Nanobody variants against a NIPSNAP domain-containing protein

The target is a NIPSNAP domain-containing protein.

Target sequence: MFYRRKHYIIKSSFIETFNDHFNNTNLPNQLKHGSRLVGRWMRDQKDGTTEVFAIWEYDHYEDYIAIETQIKNDRAHVARIKDWYELHGGRDHVLSEYILEVKNEALEDTVSK

Starting nanobody sequence: QLQLVESGGGLVQPGGSLRLSCEASGFTFSKNIMGWYRQAPGKQRELVAFITGSGKIGYADSVKGRFTISRDNAKNTVYLQMNSLRPEDTAIYYCATVIADKSLGIKIRYYWGKGTPVTVSS

Computed backbone of the complex, before any changes:
């Protein structure tokens, strides 16, 4: 098993737009290409930002790499992402104003079998 | 030092065949995904095929049934057999791999060869 955490700090005023984008665009695409979602959660940080993170599961690390390769080459999906950024002021604007931090981190399982 | 060296490109008539090779060094070849990409003039670089260290394979829809990717771990070489070539297959073909550092978070780096040109023309 390979686990990764995708982690964000989001301006709280953007959180509904951000979560709608995930549910309508990113999640269906990830599932289509074979990713498995363990869960996705958010927490208000009480400073005008909201923490969001998801845990994803794969049989092996190489399956994650193969899926990411397919997603990057899914032209219809890439176009939908580009269009979403343009709707919200462009990629540079969204990444400077709304999506303040992005991390993608490998996780180690600590539970004995 | 990571190196990817493509060969086997050239000029071929429609319906013809070519076999591309990519010799790799500077990483653990047998455990890493290898891919072929292509870029036609005025177009974005696109994935053609990939093969994982465990042998899982994927193809772009435009080449399924015509192209075959394979690897020889003893020679650190990945191949692309291109059959039934068409004018729209004309592009520079690039060998690629992905190296990720999992110890500090996932930092994915793409490494590219210099490319080998393929021209399909009558």

The structures and binding effects described here may be plausible, but all are computed and none is measured.

1. With proline in place of Ser54 in the binder's CDR2, the nanobody may well bind the target less avidly than the starting design. Proline removes a hydroxyl and restricts the backbone, but neither design can be placed reliably on the target, so no contact explains the result. The starting design remains the current lead.

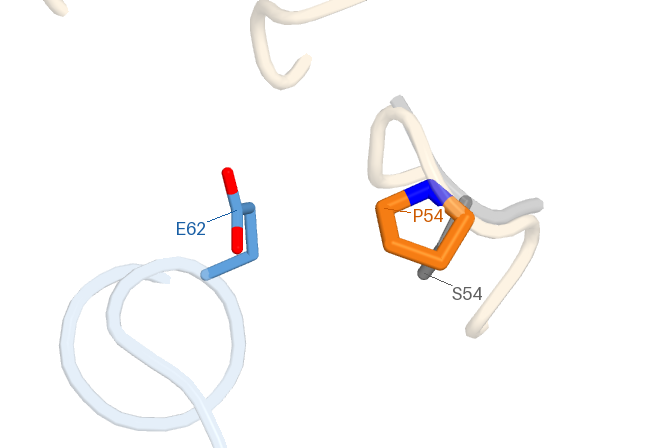
Proline (orange, the new side chain) in place of binder Ser54 (gray, the old one), with target Glu62 in blue. Dashes in these pictures mark polar contacts in a single prediction; some don't hold up in repeat predictions, and the text doesn't count them.

2. Introducing isoleucine in place of Lys31 in CDR1 and glycine in place of Ile106 in CDR3 is predicted to lower binding. One substitution removes a charge and the other a hydrophobic side chain. The binding geometry is uncertain before and after, and the two effects cannot be separated. Neither substitution is kept.

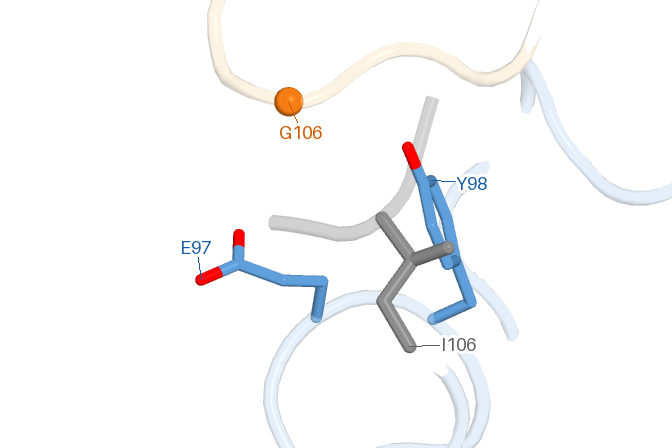
Glycine in place of binder Ile106, with the old binder laid onto the new pose and target Glu97 and Tyr98 drawn.

3. For the variant with asparagine in place of Tyr110 in CDR3, we'd expect weaker binding than the current lead's. A small, neutral amide replaces the aromatic ring, and the model still finds no dependable arrangement of the two proteins from which to read a cause. Tyrosine stays.

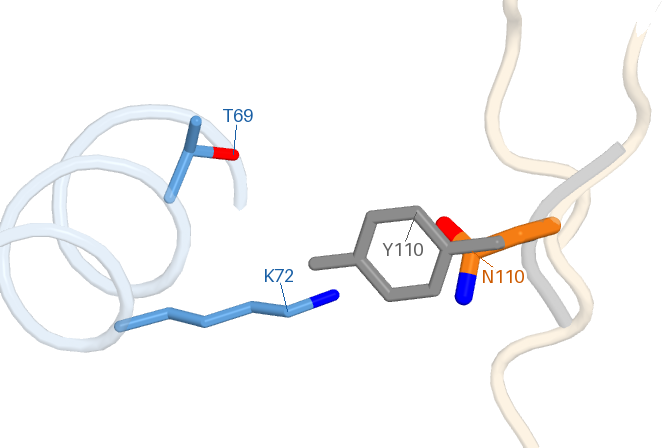
Asparagine in place of binder Tyr110, with target Thr69 and Lys72.

4. With phenylalanine in place of Thr52 in CDR2 and tryptophan in place of Ile108 in CDR3, the binder is predicted to hold the target less avidly. Both substitutions add aromatic bulk, but the complex remains poorly defined and neither can be blamed individually. The current lead is unchanged.

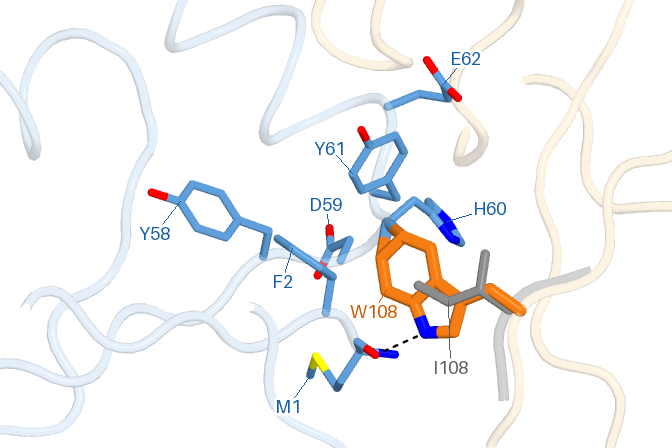
Tryptophan in place of binder Ile108, with the old binder laid onto the new pose and target residues including Phe2, Tyr58, His60 and Tyr61.

5. Introducing aspartate in place of Tyr110 in CDR3 is predicted to raise binding. The binder now takes up a well-defined position, with its Asp110 forming a salt bridge to Lys72 on a target helix. Asparagine is nearly the same size and does not help, which suggests that the gain comes from the negative charge more than from removing the ring. This variant becomes the current lead.

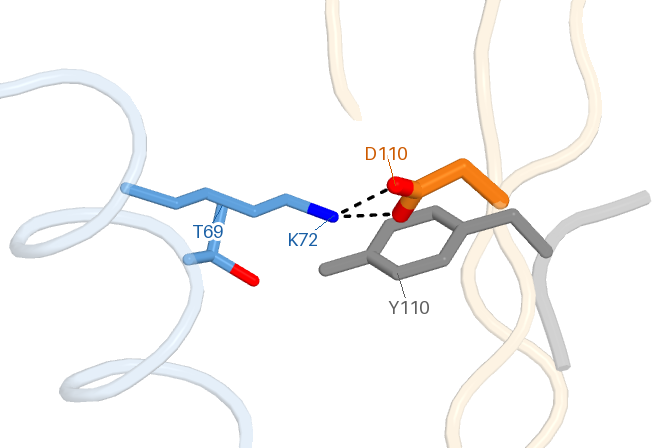
Aspartate in place of binder Tyr110, with target Thr69 and Lys72.

6. For the variant with arginine in place of Ser54 in CDR2, we'd expect stronger binding than the current lead's. Serine hydrogen-bonds to target Glu62 through both its backbone and its side chain. Arginine keeps the backbone bond, forms a salt bridge with Glu62 and lies against target His60 and Glu62. Its length and positive charge both plausibly suit this acidic spot, and it is carried forward.

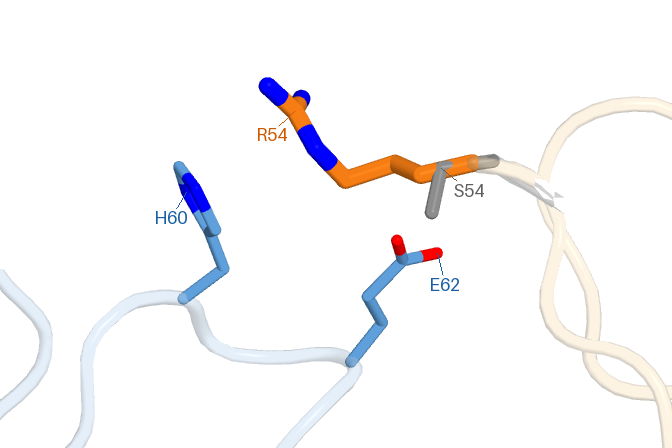
Arginine in place of binder Ser54, with target His60 and Glu62.

7. With leucine in place of Arg54, the binder is expected to bind much less avidly. Arginine's packing and polar contacts around target His60 and Glu62 give way to a complex that can no longer be modelled with confidence. A likely reason is that leucine's side chain offers the carboxylate neither a charge nor a hydrogen bond. Arginine stays.

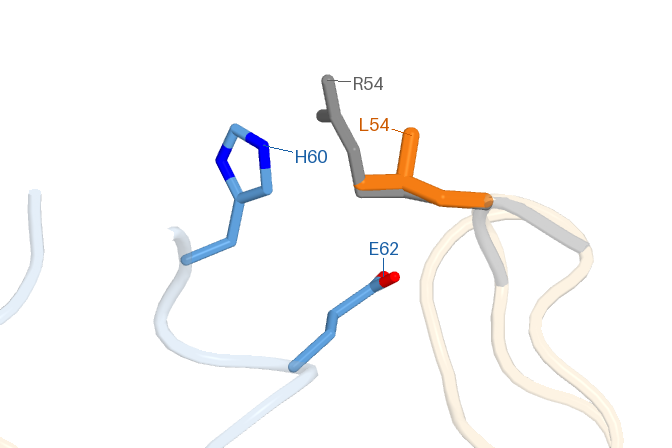
Leucine in place of binder Arg54, with target His60 and Glu62.

8. Introducing asparagine in place of Gly53 in CDR2 lowers predicted binding. Glycine's backbone hydrogen bond to target Glu62 is exchanged for a side-chain one, and the binder's framework Tyr37 stops packing against target Asn73. That second change suggests that making room for a side chain here shifts how the binder sits. Glycine is retained.

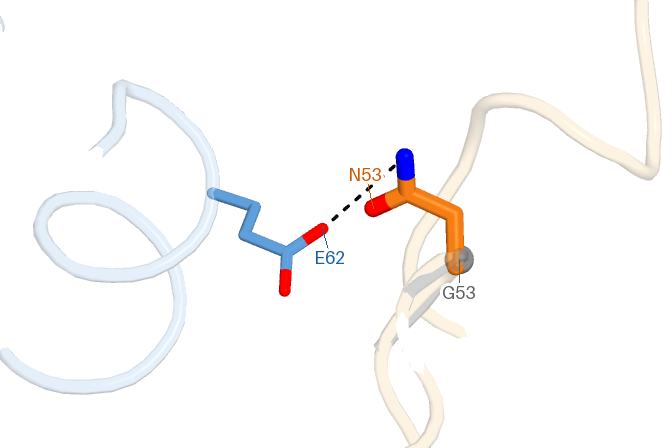
Asparagine in place of binder Gly53, with target Glu62.

9. For the variant with alanine in place of Ile106 in CDR3, we'd expect far weaker binding than the current lead's. Isoleucine nestles between the target's helical Tyr64 and its strand residues Arg4, Asn104, Glu105 and Ala106, with a main-chain hydrogen bond to the backbone of Asn104. With alanine, no reliable placement remains. A methyl group is probably too small to anchor the loop, and isoleucine stays.

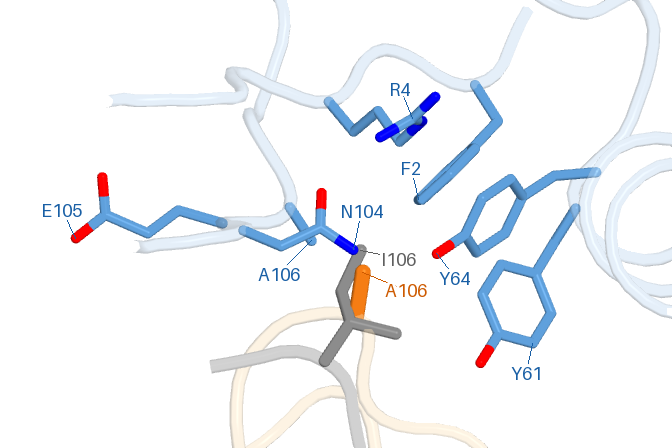
Alanine in place of binder Ile106, with target residues including Arg4, Tyr64, Asn104, Glu105 and Ala106.

10. With leucine in place of Lys102 and asparagine in place of Gly105, both in CDR3, the binder is predicted to bind more avidly. Leucine keeps lysine's contact with target Tyr61 but not that with target Ala106. Where glycine only grazes target Asn104, asparagine hydrogen-bonds to its backbone and rests against target Lys103. Binder Arg54 loses its salt bridge to target Glu62. The gain could come from a more hydrophobic partner for the tyrosine, the new strand contacts or both. The pair enters the current lead together.

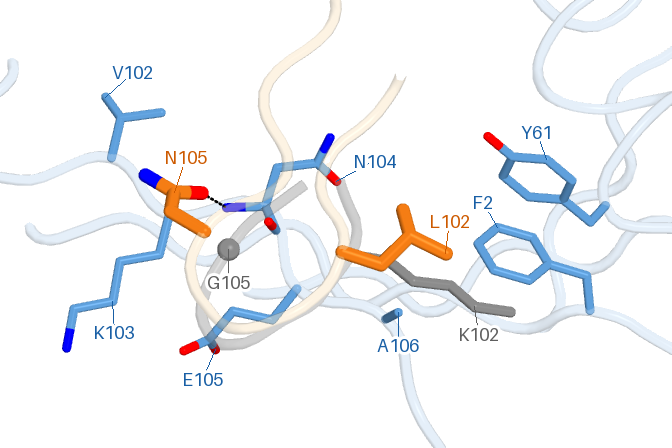
Leucine and asparagine in place of binder Lys102 and Gly105, with target residues including Tyr61, Lys103, Asn104 and Ala106.

11. Introducing glutamate in place of Ile33 in CDR1 and valine in place of Leu102 in CDR3 is predicted to lower binding sharply. Isoleucine packs against target Ala66, whereas glutamate finds no consistent partner. The binder docks differently, and its residue 102 leaves target Tyr61 for Glu68 and Ile71, with a backbone hydrogen bond to target His77. A charge at a nonpolar contact may be the trouble, but the substitutions are not tested apart. Both are dropped.

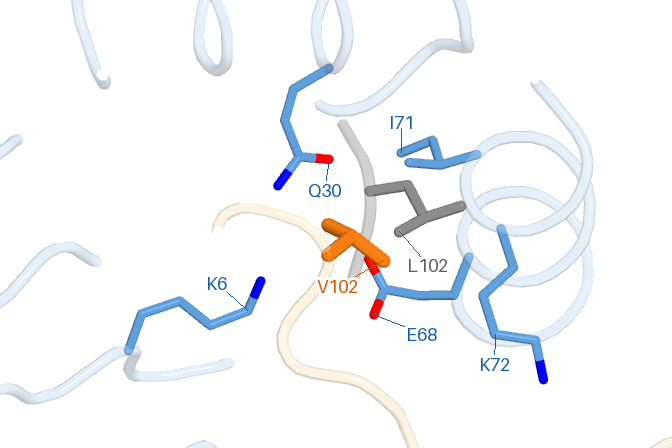
Valine in place of binder Leu102, with the old binder laid onto the new pose and target residues including Glu68, Ile71 and Lys72.

12. For the variant with leucine in place of binder Ile106, we'd expect much weaker binding than the current lead's. Leucine retains the backbone hydrogen bond and the packing against target Tyr64, Asn104, Glu105 and Ala106, and also reaches target Phe2 and Arg4. The contacts therefore do not explain the loss. Isoleucine's branching close to the backbone may better suit the shape of the loop, and it is kept.

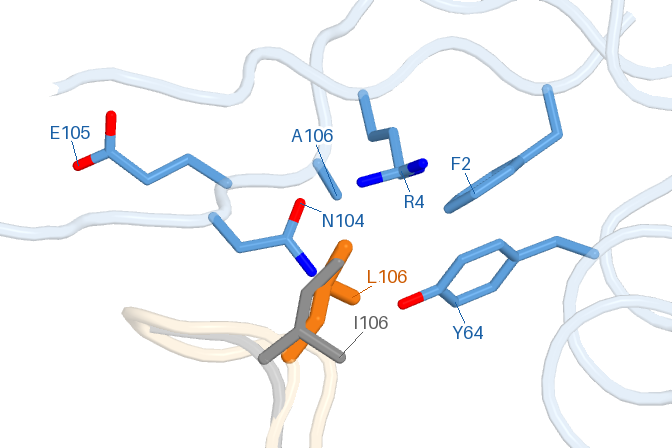
Leucine in place of binder Ile106, with target Phe2, Arg4, Tyr64, Asn104, Glu105 and Ala106.

13. With phenylalanine in place of Ile106, the binder is expected to bind far less avidly. The backbone bond to target Asn104 and most of the packing persist, but the ring trades target Ala106 for Phe2. Binder Gly53 also loses its backbone hydrogen bond to target Glu62. These modest changes do not fully account for so large a drop, though a flat ring may fit the site poorly. The current lead stands.

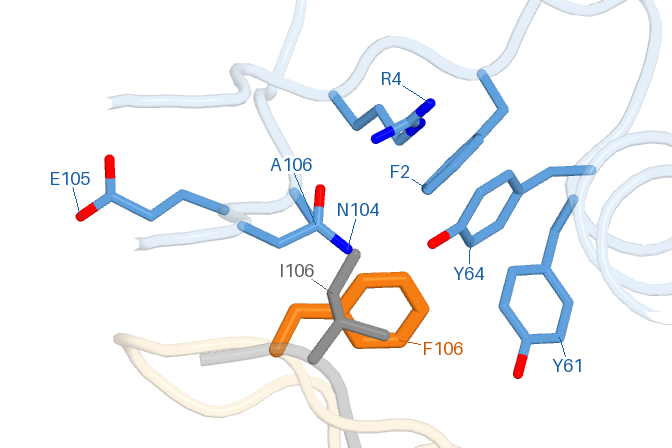
Phenylalanine in place of binder Ile106, with target residues including Phe2, Tyr64, Asn104 and Ala106.

14. Introducing methionine in place of Leu104 in the binder's CDR3 is predicted to leave binding essentially intact. Either side chain only brushes target Asn104 and Glu105, which probably explains the tolerance. Binder Thr52 loses its hydrogen bond to target Glu62 at no evident net cost. The current lead keeps leucine.

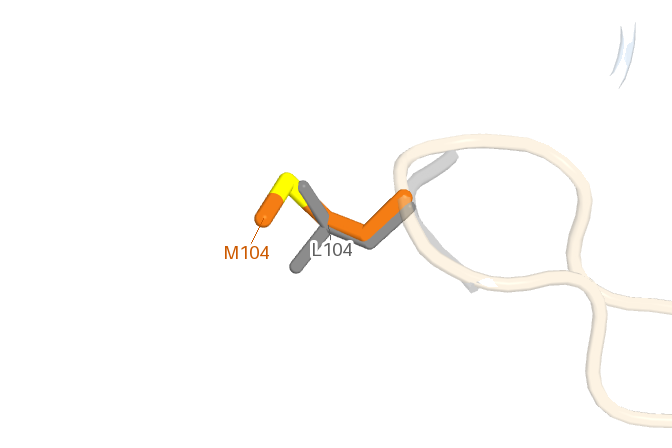
Methionine in place of binder Leu104, with no target residue near enough to be drawn.

15. For the variant with tyrosine in place of binder Ile106, we'd expect far weaker binding than the current lead's. Its backbone still bonds to target Asn104, but it packs against target Tyr61 and Ala106, giving up the packing with Tyr64, Asn104 and Glu105. Binder Leu102 loses its own contact with target Tyr61, suggesting that the larger ring displaces a neighbor. Isoleucine stays.

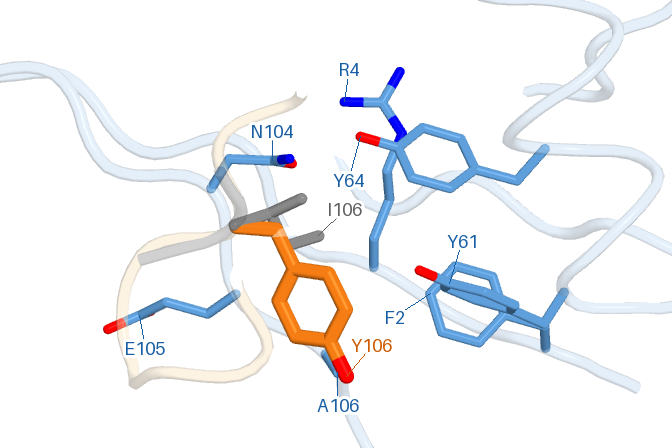
Tyrosine in place of binder Ile106, with target residues including Tyr61, Tyr64, Asn104 and Ala106.

16. With valine in place of Ala100 in CDR3, the modelled binder may well bind much as before. Valine keeps the contact with target Tyr61 and adds target Ile65. Binder Ile33 also reaches Ile65, and binder Leu102 reaches target Ala106. However, binder Val98 leaves Ile65, and binder Gly53 loses its backbone bond to target Glu62. The gains and losses appear to cancel, and alanine is retained.

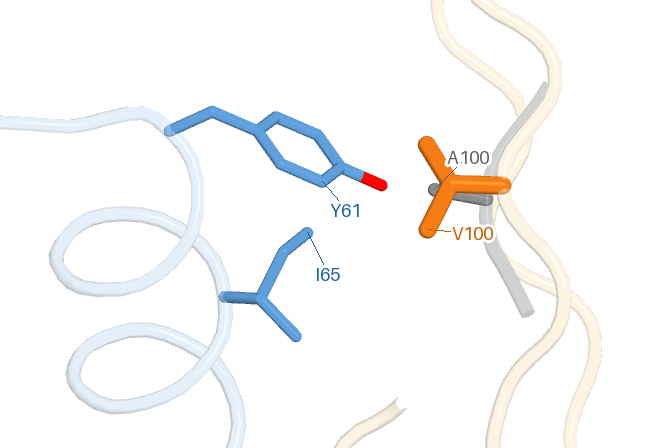
Valine in place of binder Ala100, with target Tyr61 and Ile65.

17. Introducing glutamine in place of Arg54 in CDR2 is predicted to lower binding greatly. Glutamine still rests against target His60 and keeps the backbone bond to target Glu62, but lacks arginine's hydrogen bond to His60 and its packing against Glu62. Binder Tyr37 and Ile108 lose their packing with target Asn73 and Glu68, respectively, and binder Thr52 loses its hydrogen bond to Glu62. A new salt bridge from binder Glu46 to target Arg75 does not compensate. The shorter, neutral side chain seems to unsettle the wider interface, and arginine stays.

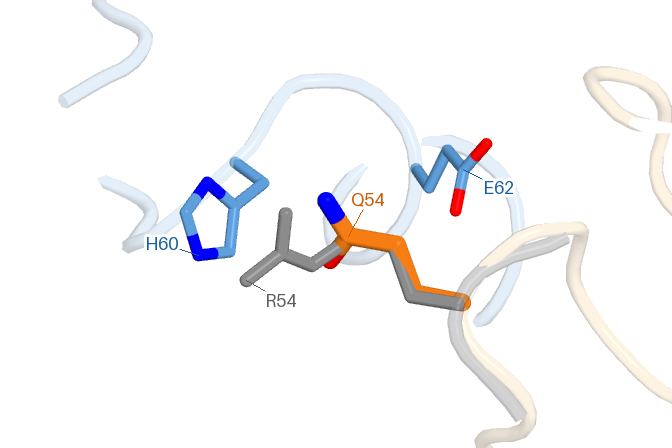
Glutamine in place of binder Arg54, with target His60 and Glu62.

18. For the variant with leucine in place of Ile33 in CDR1, we'd expect stronger binding than the current lead's. Leucine preserves the contact with target Ala66 and extends to the neighboring Ile65. Branching farther from the backbone probably lets it cover this nonpolar helix face better, outweighing the loss of binder Gly53's backbone hydrogen bond to target Glu62. The substitution is kept.

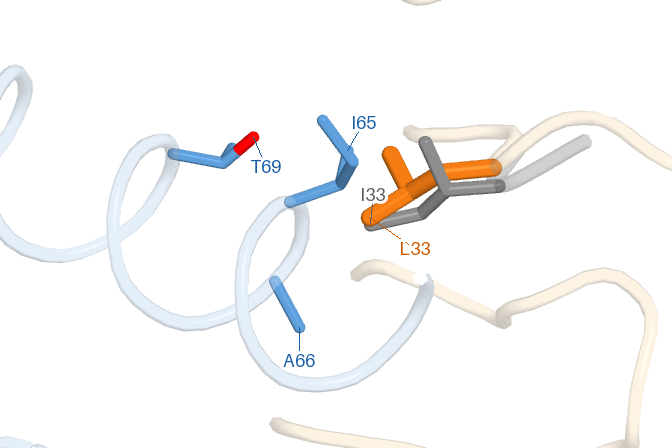
Leucine in place of binder Ile33, with target Ile65, Ala66 and Thr69.

Variant 18 is the best design of the series, with a confidently modelled interface and predicted binding far better than the starting nanobody's. It differs from the start by Leu33, Arg54, Leu102, Asn105 and Asp110.

Final sequence: QLQLVESGGGLVQPGGSLRLSCEASGFTFSKNLMGWYRQAPGKQRELVAFITGRGKIGYADSVKGRFTISRDNAKNTVYLQMNSLRPEDTAIYYCATVIADLSLNIKIRDYWGKGTPVTVSS

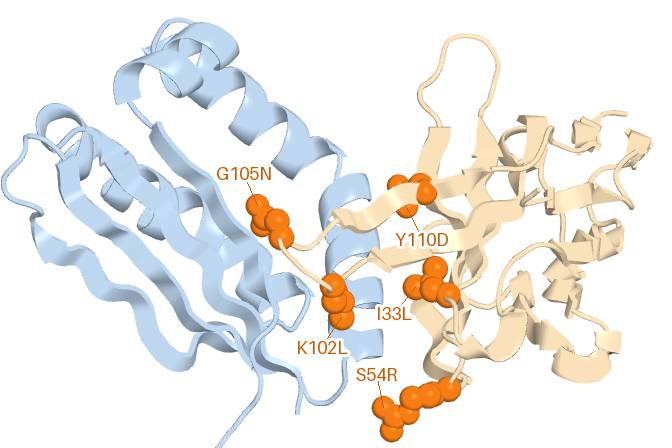
The whole final complex, with the target in pale blue, the binder in pale orange and the side chains that differ from the start as orange spheres.

The predictions favor a binder that covers the target's helix with nonpolar side chains. Binder Leu33, Val98, Ala100, Leu102 and Ile108 share the surface formed by target Tyr61, Tyr64, Ile65 and Ala66. Farther along, binder Phe50 meets target Ala66 and Gln70, and framework Tyr37 and Leu47 meet target Asn73. Binder position 106, which joins the helix to the target's strand, calls for isoleucine among the residues tried. Beside it, binder Asn105 hydrogen-bonds to the strand's backbone, although its benefit is seen only together with Leu102.

Around this core, the models favor complementary charges: aspartate at binder position 110 for target Lys72, and arginine at position 54 for target His60 and Glu62. Arginine's reach and hydrogen bonding seem to matter even without its salt bridge. Binder Thr52 also hydrogen-bonds to target Glu62, and binder Lys56 pairs with target Asp63.

The predictions argue against alanine, leucine or an aromatic ring at binder position 106, leucine or glutamine at 54, asparagine at 53 or 110, and glutamate at 33 combined with valine at 102. Methionine at 104 and valine at 100 are tolerated without gain. Touching more of the target is not enough by itself, since leucine adds contacts at both 33 and 106 but improves predicted binding only at 33.